Client: An arginine on a target helix sits among a cluster of binder side chains. The target is an archaeal PadR family transcriptional regulator: MPRGRKPYSIVRKRIIDILFLLGKAYGYEVYKIYNHVFPKVSQRLIYYHLRKGAALGEIKINKITKESGNFSWGDSAEKIYYEIGENANPRINLCVKKYLKKIGRL

The starting minibinder is: GEEEERRLNRLLDRAIFAAAIARSEEEYREAVDEALAVVAKGPSAFSEEDLEMLAELKENPDIHPEYFRQQ

Co-folded model of the target and the binder:
Amino acid sequence: MPRGRKPYSIVRKRIIDILFLLGKAYGYEVYKIYNHVFPKVSQRLIYYHLRKGAALGEIKINKITKESGNFSWGDSAEKIYYEIGENANPRINLCVKKYLKKIGRL
Amino acid sequence: GEEEERRLNRLLDRAIFAAAIARSEEEYREAVDEALAVVAKGPSAFSEEDLEMLAELKENPDIHPEYFRQQ
């Protein structure tokens, strides 16, 4: 079955759990945390699910700047923040919480 | 080879990022077209999940950034 027929994504669920514990984060931060805690995924898959979550109201995008839009990843100074949206169903993911405490983000 | 695969993967990463932050339908469409062009250059460099992602981006334009314009 094509994966595009599934409304649920474990990757997006995990992203939402990360954002829930952080409050807000840059996409690159989500990518780095994800790949430390969970089986690795590509950077582009993270950004795809951030955008899809925003379209579904599960994720909220706070700022976008056109000047940085077509270039390197990880430029947090160009200030695209993500946070959970009203349609999110987050939970406290204990593996994420443990890692965030380890690195001082909680 | 492996160097070409890495290059194609970086190009796809750039295109998907551009789609993710597009502020107009034109910018979104250009980014998705670029992503499809990159995959066409070397489809074996990409996963089944990549291909499913691109198919969804192409078929579901209402995912793109109309909500940015309204806000």
């Amino acid at each position: 079955m094509p994966r595009g027929r599934k409304p649920y994504s474990i990757v997006r669920k995990r992203i939402i759990d990360i954002l829930f514990l952080l409050g807000k984060a840059y996409g690159y931060e989500v990518y780095k945390i994800y790949n430390h805690v969970f089986p690795k995924v590509s950077q582009r898959l993270i950004y795809y699910h951030l955008r899809k979550g925003a379209a579904l109201g599960e994720i909220k995008i706070n700022k976008i700047t056109k000047e940085s839009g077509n270039f390197s990843w990880g430029d947090s100074a160009e200030k695209i923040y993500y946070e959970i949206g009203e349609n999110a169903n987050p939970r406290i993911n204990l593996c994420v919480k443990k890692y965030l405490k380890k690195i001082g983000r909680l | 080879g492996e160097e070409e695969e890495r290059r194609l993967n970086r190009l796809l990463d750039r295109a998907i990022f551009a789609a993710a932050i597009a502020r107009s339908e034109e910018e979104y469409r250009e980014a998705v077209d670029e992503a499809l062009a990159v995959v066409a250059k070397g489809p074996s460099a990409f996963s089944e999940e990549d291909l499913e992602m691109l198919a969804e981006l192409k078929e579901n334009p209402d995912i793109h950034p109309e909500y940015f314009r309204q806000q």

Consultant: That is the target's Arg44, with Tyr47, Tyr48 and Arg51 further along the same helix. All structures and binding effects here come from computation, not measurement.

Client: With the starting design as the parent sequence, what about swapping L12E and F17T in the binder?

Consultant: Leu12 rests against the target's Arg44, and Phe17 against its Tyr47. Predicted binding is greatly reduced, and no reliable pose emerges. Both swaps remove nonpolar surface, a plausible cause, though their effects cannot be separated.

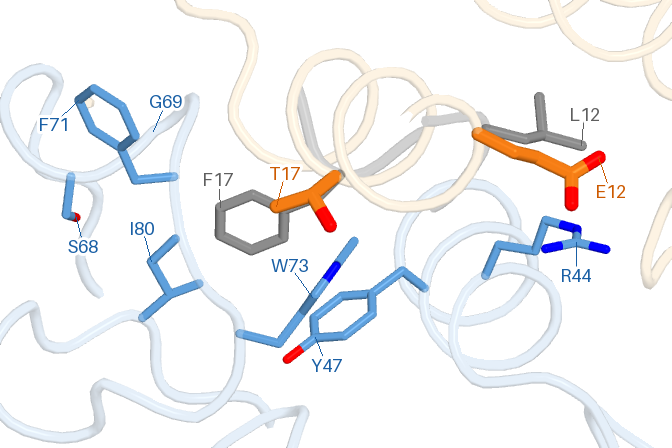
F17T and L12E near Arg44 and Tyr47, with old side chains gray, new ones orange and target residues blue. The close-ups each come from a single predicted structure, whose polar contacts are dashed; some don't hold up in repeat predictions, and the text doesn't count them.

Client: And D13G alone?

Consultant: Asp13 forms a salt bridge with the target's Arg44. This swap is expected to hurt badly, leaving the binder's placement uncertain. Glycine gives up the charge and may also loosen the first helix.

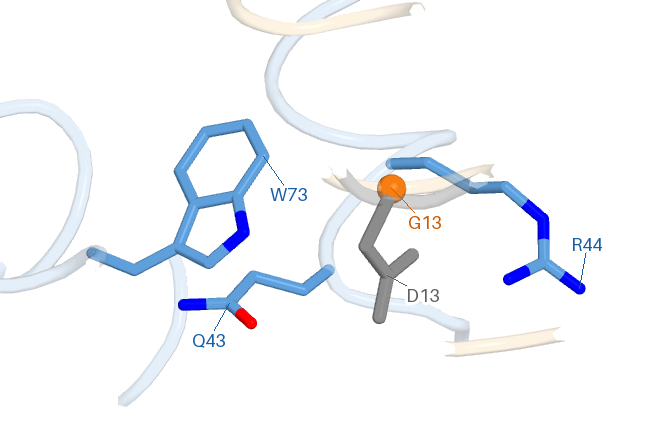
D13G with the target's Gln43, Arg44 and Trp73.

Client: How does a candidate with N9E and L12E fare?

Consultant: Asn9 hydrogen-bonds to the target's Arg44, which Leu12 also touches. Predicted binding is sharply reduced, with no dependable pose. Extra negative charge near the arginine apparently cannot replace the original fit.

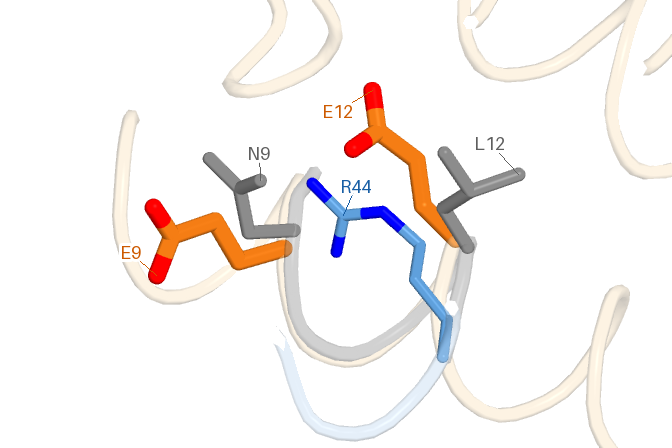
N9E and L12E beside the target's Arg44.

Client: What about D13K with A18N?

Consultant: Asp13 pairs with the target's Arg44, while Ala18 has no lasting contact. Together they are expected to hurt severely, and no clear pose results. Lysine probably repels the arginine, though Asn18 may contribute.

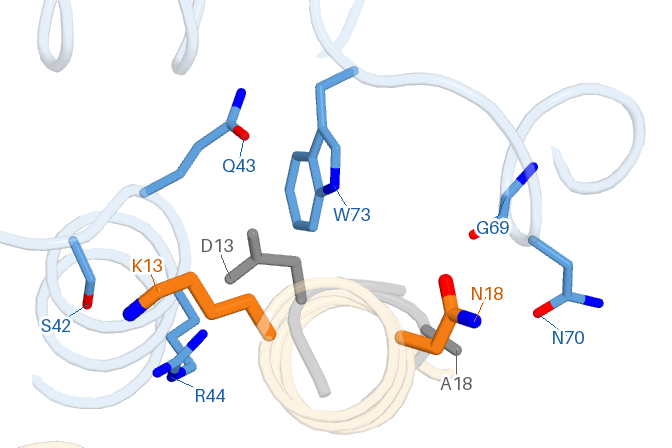
D13K and A18N near the target's Gln43, Arg44 and Trp73.

Client: Suppose we take I16S and L57R.

Consultant: Ile16 leans on the target's Arg44, and Leu57 on its Tyr48. Again predicted binding is much reduced, without a trustworthy pose. Trading two hydrophobic contacts for polar groups likely undermines the packing.

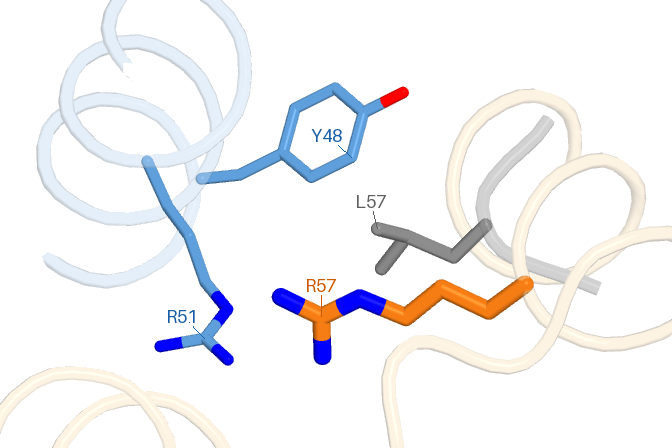
L57R beside the target's Tyr48 and Arg51.

Client: What do E2P and Y67E do?

Consultant: Glu2 makes no stable contact, and Tyr67, in a loop, lies against the target's Ile61. Predicted binding is improved, so this candidate becomes the parent sequence. The pose moves, Pro2 still has no steady partner, and Glu67 only grazes Ile61. These contacts do not explain the gain.

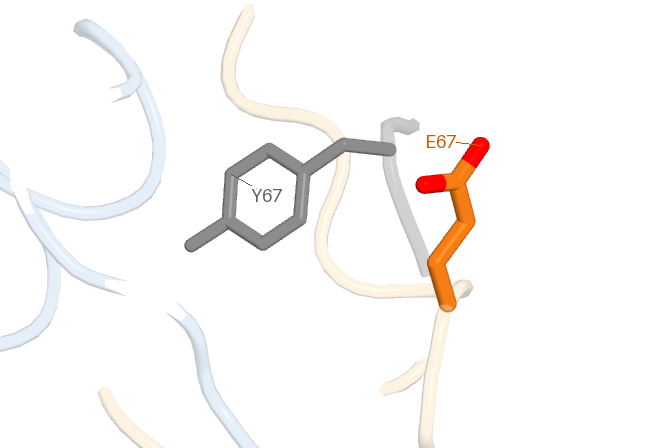
Y67E, with the old binder overlaid on the new pose and no target residue close enough to draw.

Client: And K58F with N60D?

Consultant: Lys58 has no regular partner, and Asn60 just brushes the target's Arg5. The pair is expected to hurt considerably, and the pose becomes unreliable. Such sparse original contacts offer no explanation.

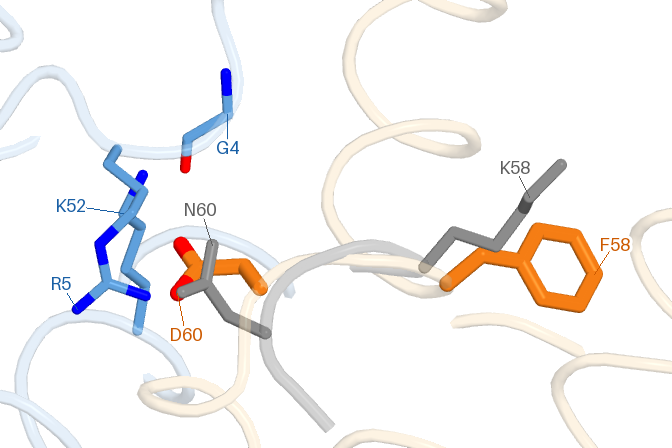
N60D and K58F with the target's Gly4, Arg5 and Lys52.

Client: How about F17I?

Consultant: Phe17 sits against the target's Tyr47. Here predicted binding is greatly improved, and the swap joins the parent sequence. Ile17 touches both Tyr47 and Gln43 on the target, and the binder's Asp13 gains a hydrogen bond to the Arg44 backbone. A compact, branched hydrophobe may let the helix seat better than the ring does.

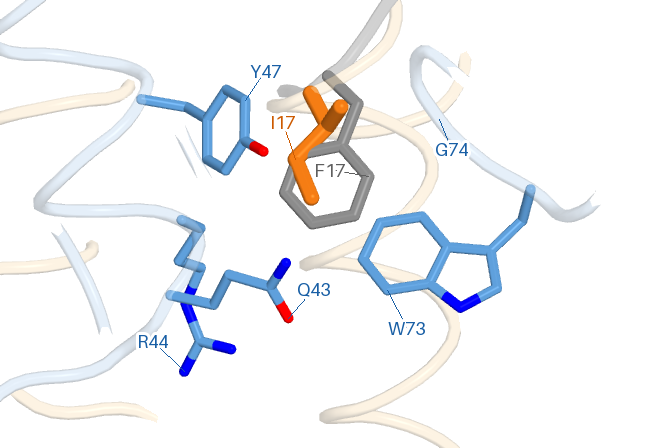
F17I among the target's Gln43, Arg44, Tyr47 and Trp73.

Client: What happens with R69Q?

Consultant: In the parent sequence, Arg69 makes a backbone-to-backbone hydrogen bond with the target's Lys63. The swap is expected to hurt a great deal. The binder repositions, and Gln69 holds no steady contact. Glutamine has the same backbone, so the effect is presumably indirect, perhaps through the loop's shape.

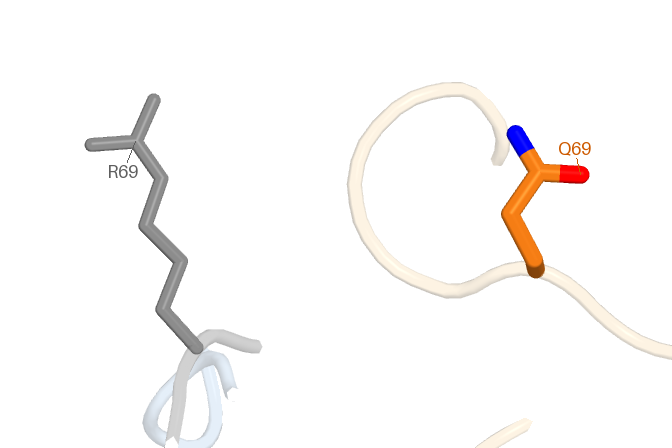
R69Q, with the old binder overlaid on the new pose and no target residue near enough to show.

Client: And L12F together with E48A?

Consultant: Leu12 contacts the target's Arg44, whereas the binder's Glu48 has no consistent partner. Predicted binding is strongly reduced. Phe12 still meets Arg44 and Ala48 stays uninvolved, but the binder's Glu49 loses the target's Leu45, and Met53 loses Arg44. Either swap could be unsettling the third helix.

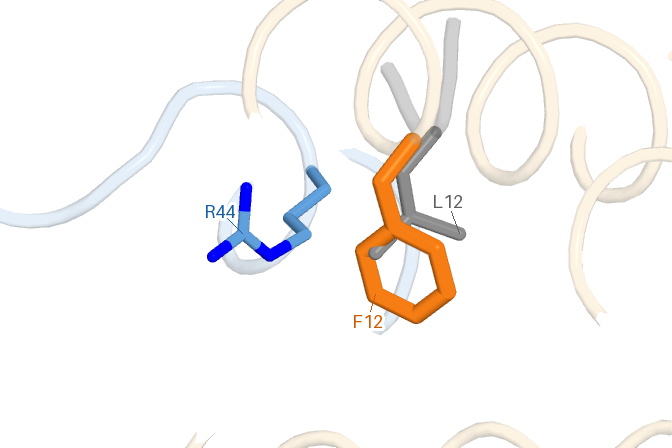
L12F beside the target's Arg44.

Client: What does N9R do by itself?

Consultant: Asn9 hydrogen-bonds to the target's Arg44 through both backbone and side chain. This candidate's predicted binding is reduced. Arg9 hardly reaches Arg44, likely because a long, positive side chain is a poor neighbour for another arginine.

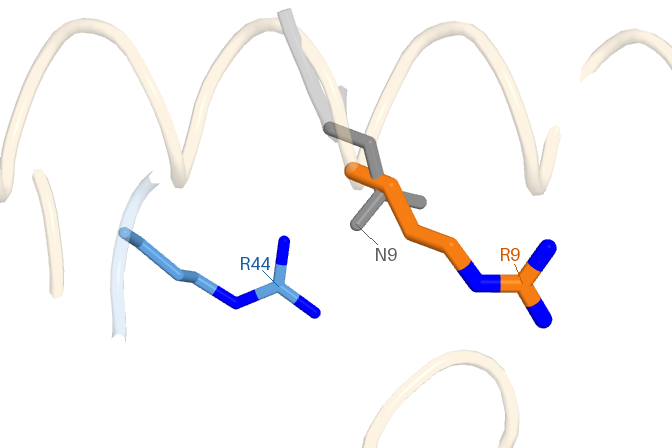
N9R beside the target's Arg44.

Client: How do R29Y and H64R compare?

Consultant: Arg29 lacks a steady contact, and His64 lightly touches the target's Arg51. Predicted binding is essentially unchanged, so the parent sequence stays. Tyr29 finds no partner, while Arg64 makes a backbone hydrogen bond to Arg51, with no evident net benefit.

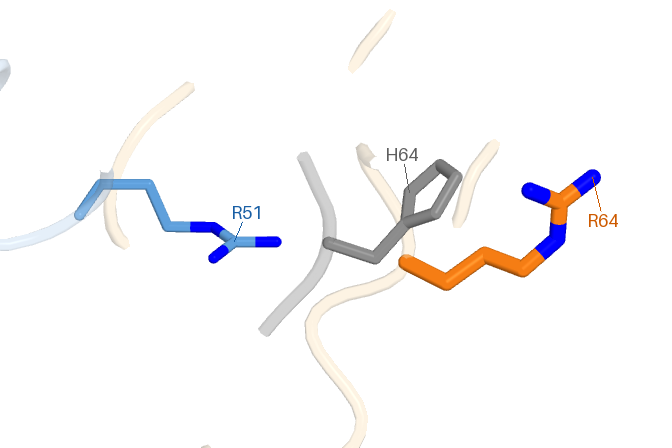
H64R beside the target's Arg51.

Client: What about I21V and I63V?

Consultant: Ile21 meets the target's Ile80, and the binder's Ile63 lies against Arg51 and Ala55. With both shortened, predicted binding is about unchanged, and neither is kept. Val21 retains Ile80, Val63 trades its packing for a backbone hydrogen bond to Arg51, and the binder's Met53 loses Arg44. Gains and losses may cancel.

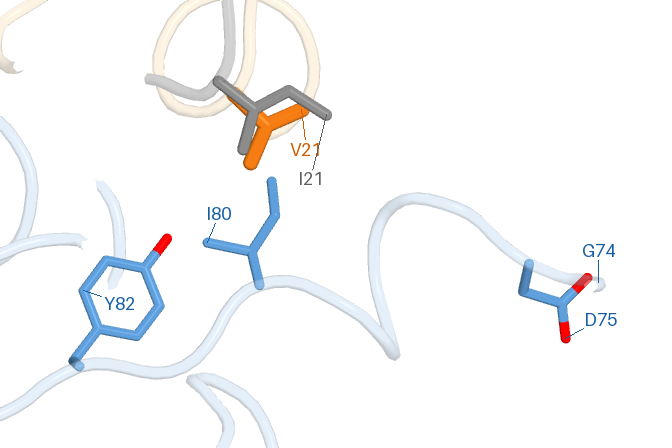
I21V near the target's Ile80 and Tyr82.

Client: And N9S with I17V?

Consultant: Asn9 hydrogen-bonds to the target's Arg44, and Ile17 touches its Gln43 and Tyr47. These swaps are expected to hurt substantially. Ser9 and Val17 keep the same contacts, but the pose changes. Shorter side chains may fit less snugly, though the contacts do not settle it.

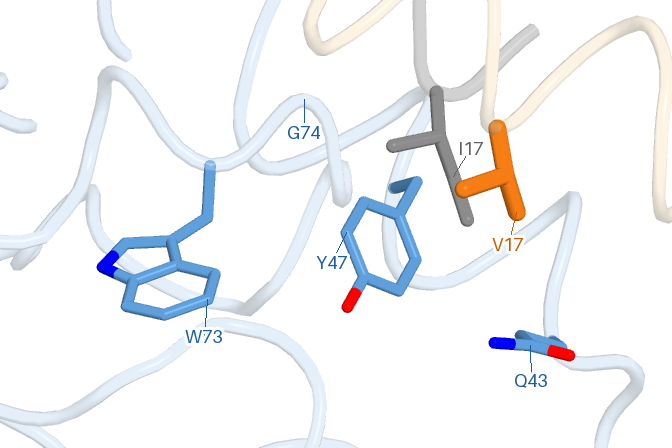
I17V among the target's Gln43, Tyr47 and Trp73.

Client: What comes of I16V and I63M?

Consultant: Ile16 rests on the target's Arg44, and Ile63 on its Arg51 and Ala55. The combination is expected to help, and both enter the parent sequence. In a shifted pose, Val16 keeps Arg44, while Met63 spans the target's Tyr48, Arg51 and Lys52 and adds a backbone hydrogen bond to Arg51. Methionine's flexible reach may suit that surface, but neither swap is isolated.

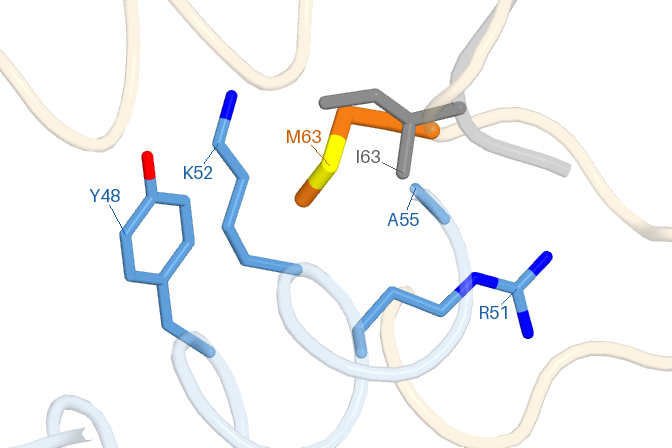
I63M among the target's Tyr48, Arg51, Lys52 and Ala55.

Client: And N9Q with I21V?

Consultant: Asn9 bonds to the target's Arg44, and Ile21 contacts its Ile80. Predicted binding is reduced. Gln9 preserves the hydrogen bonds, but the binder moves, Val21 leaves Ile80 and merely skims Arg51, and Met63 loses the target's Lys52. Lost packing may be responsible, although I21V appears in an earlier, neutral pair, so valine alone cannot be blamed.

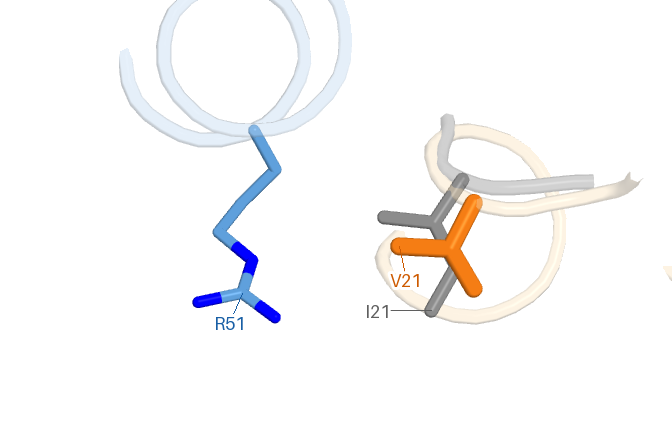
I21V near the target's Arg51, with the old binder overlaid on the new pose.

Client: Which design comes out best overall?

Consultant: The one carrying E2P, I16V, F17I, I63M and Y67E. Its predicted binding is greatly improved over the start, and its interface is modelled with confidence: GPEEERRLNRLLDRAVIAAAIARSEEEYREAVDEALAVVAKGPSAFSEEDLEMLAELKENPDMHPEEFRQQ

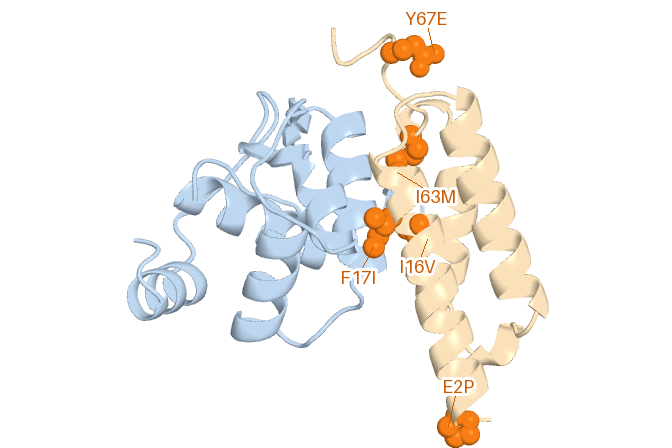
The final complex, with the target pale blue, the binder pale orange and the changed side chains as orange spheres.

Client: So what does this target want from a binder?

Consultant: The predictions favor surrounding its Arg44 with binder acids at 13 and 50, asparagine at 9, and nonpolar side chains in Leu12, Val16 and Met53. Arginine suits this arrangement because its charged tip takes salt bridges and hydrogen bonds while its carbon stem accepts packing.

They also favor isoleucine at binder position 17, against the target's Gln43, Tyr47 and Trp73, which is the clearest gain from a single swap. In the best model, Met53, Leu57 and Met63 cover the target's Tyr48, Ile21 meets its Ile80, Glu56 pairs with its Lys52, and backbone hydrogen bonds hold its Arg51.

The predictions argue against removing Asp13, putting positive charge beside the target's Arg44, or replacing the binder's Arg69 with glutamine. They also disfavor polar side chains at binder positions 12, 16, 17 and 57, though that evidence comes only from paired swaps.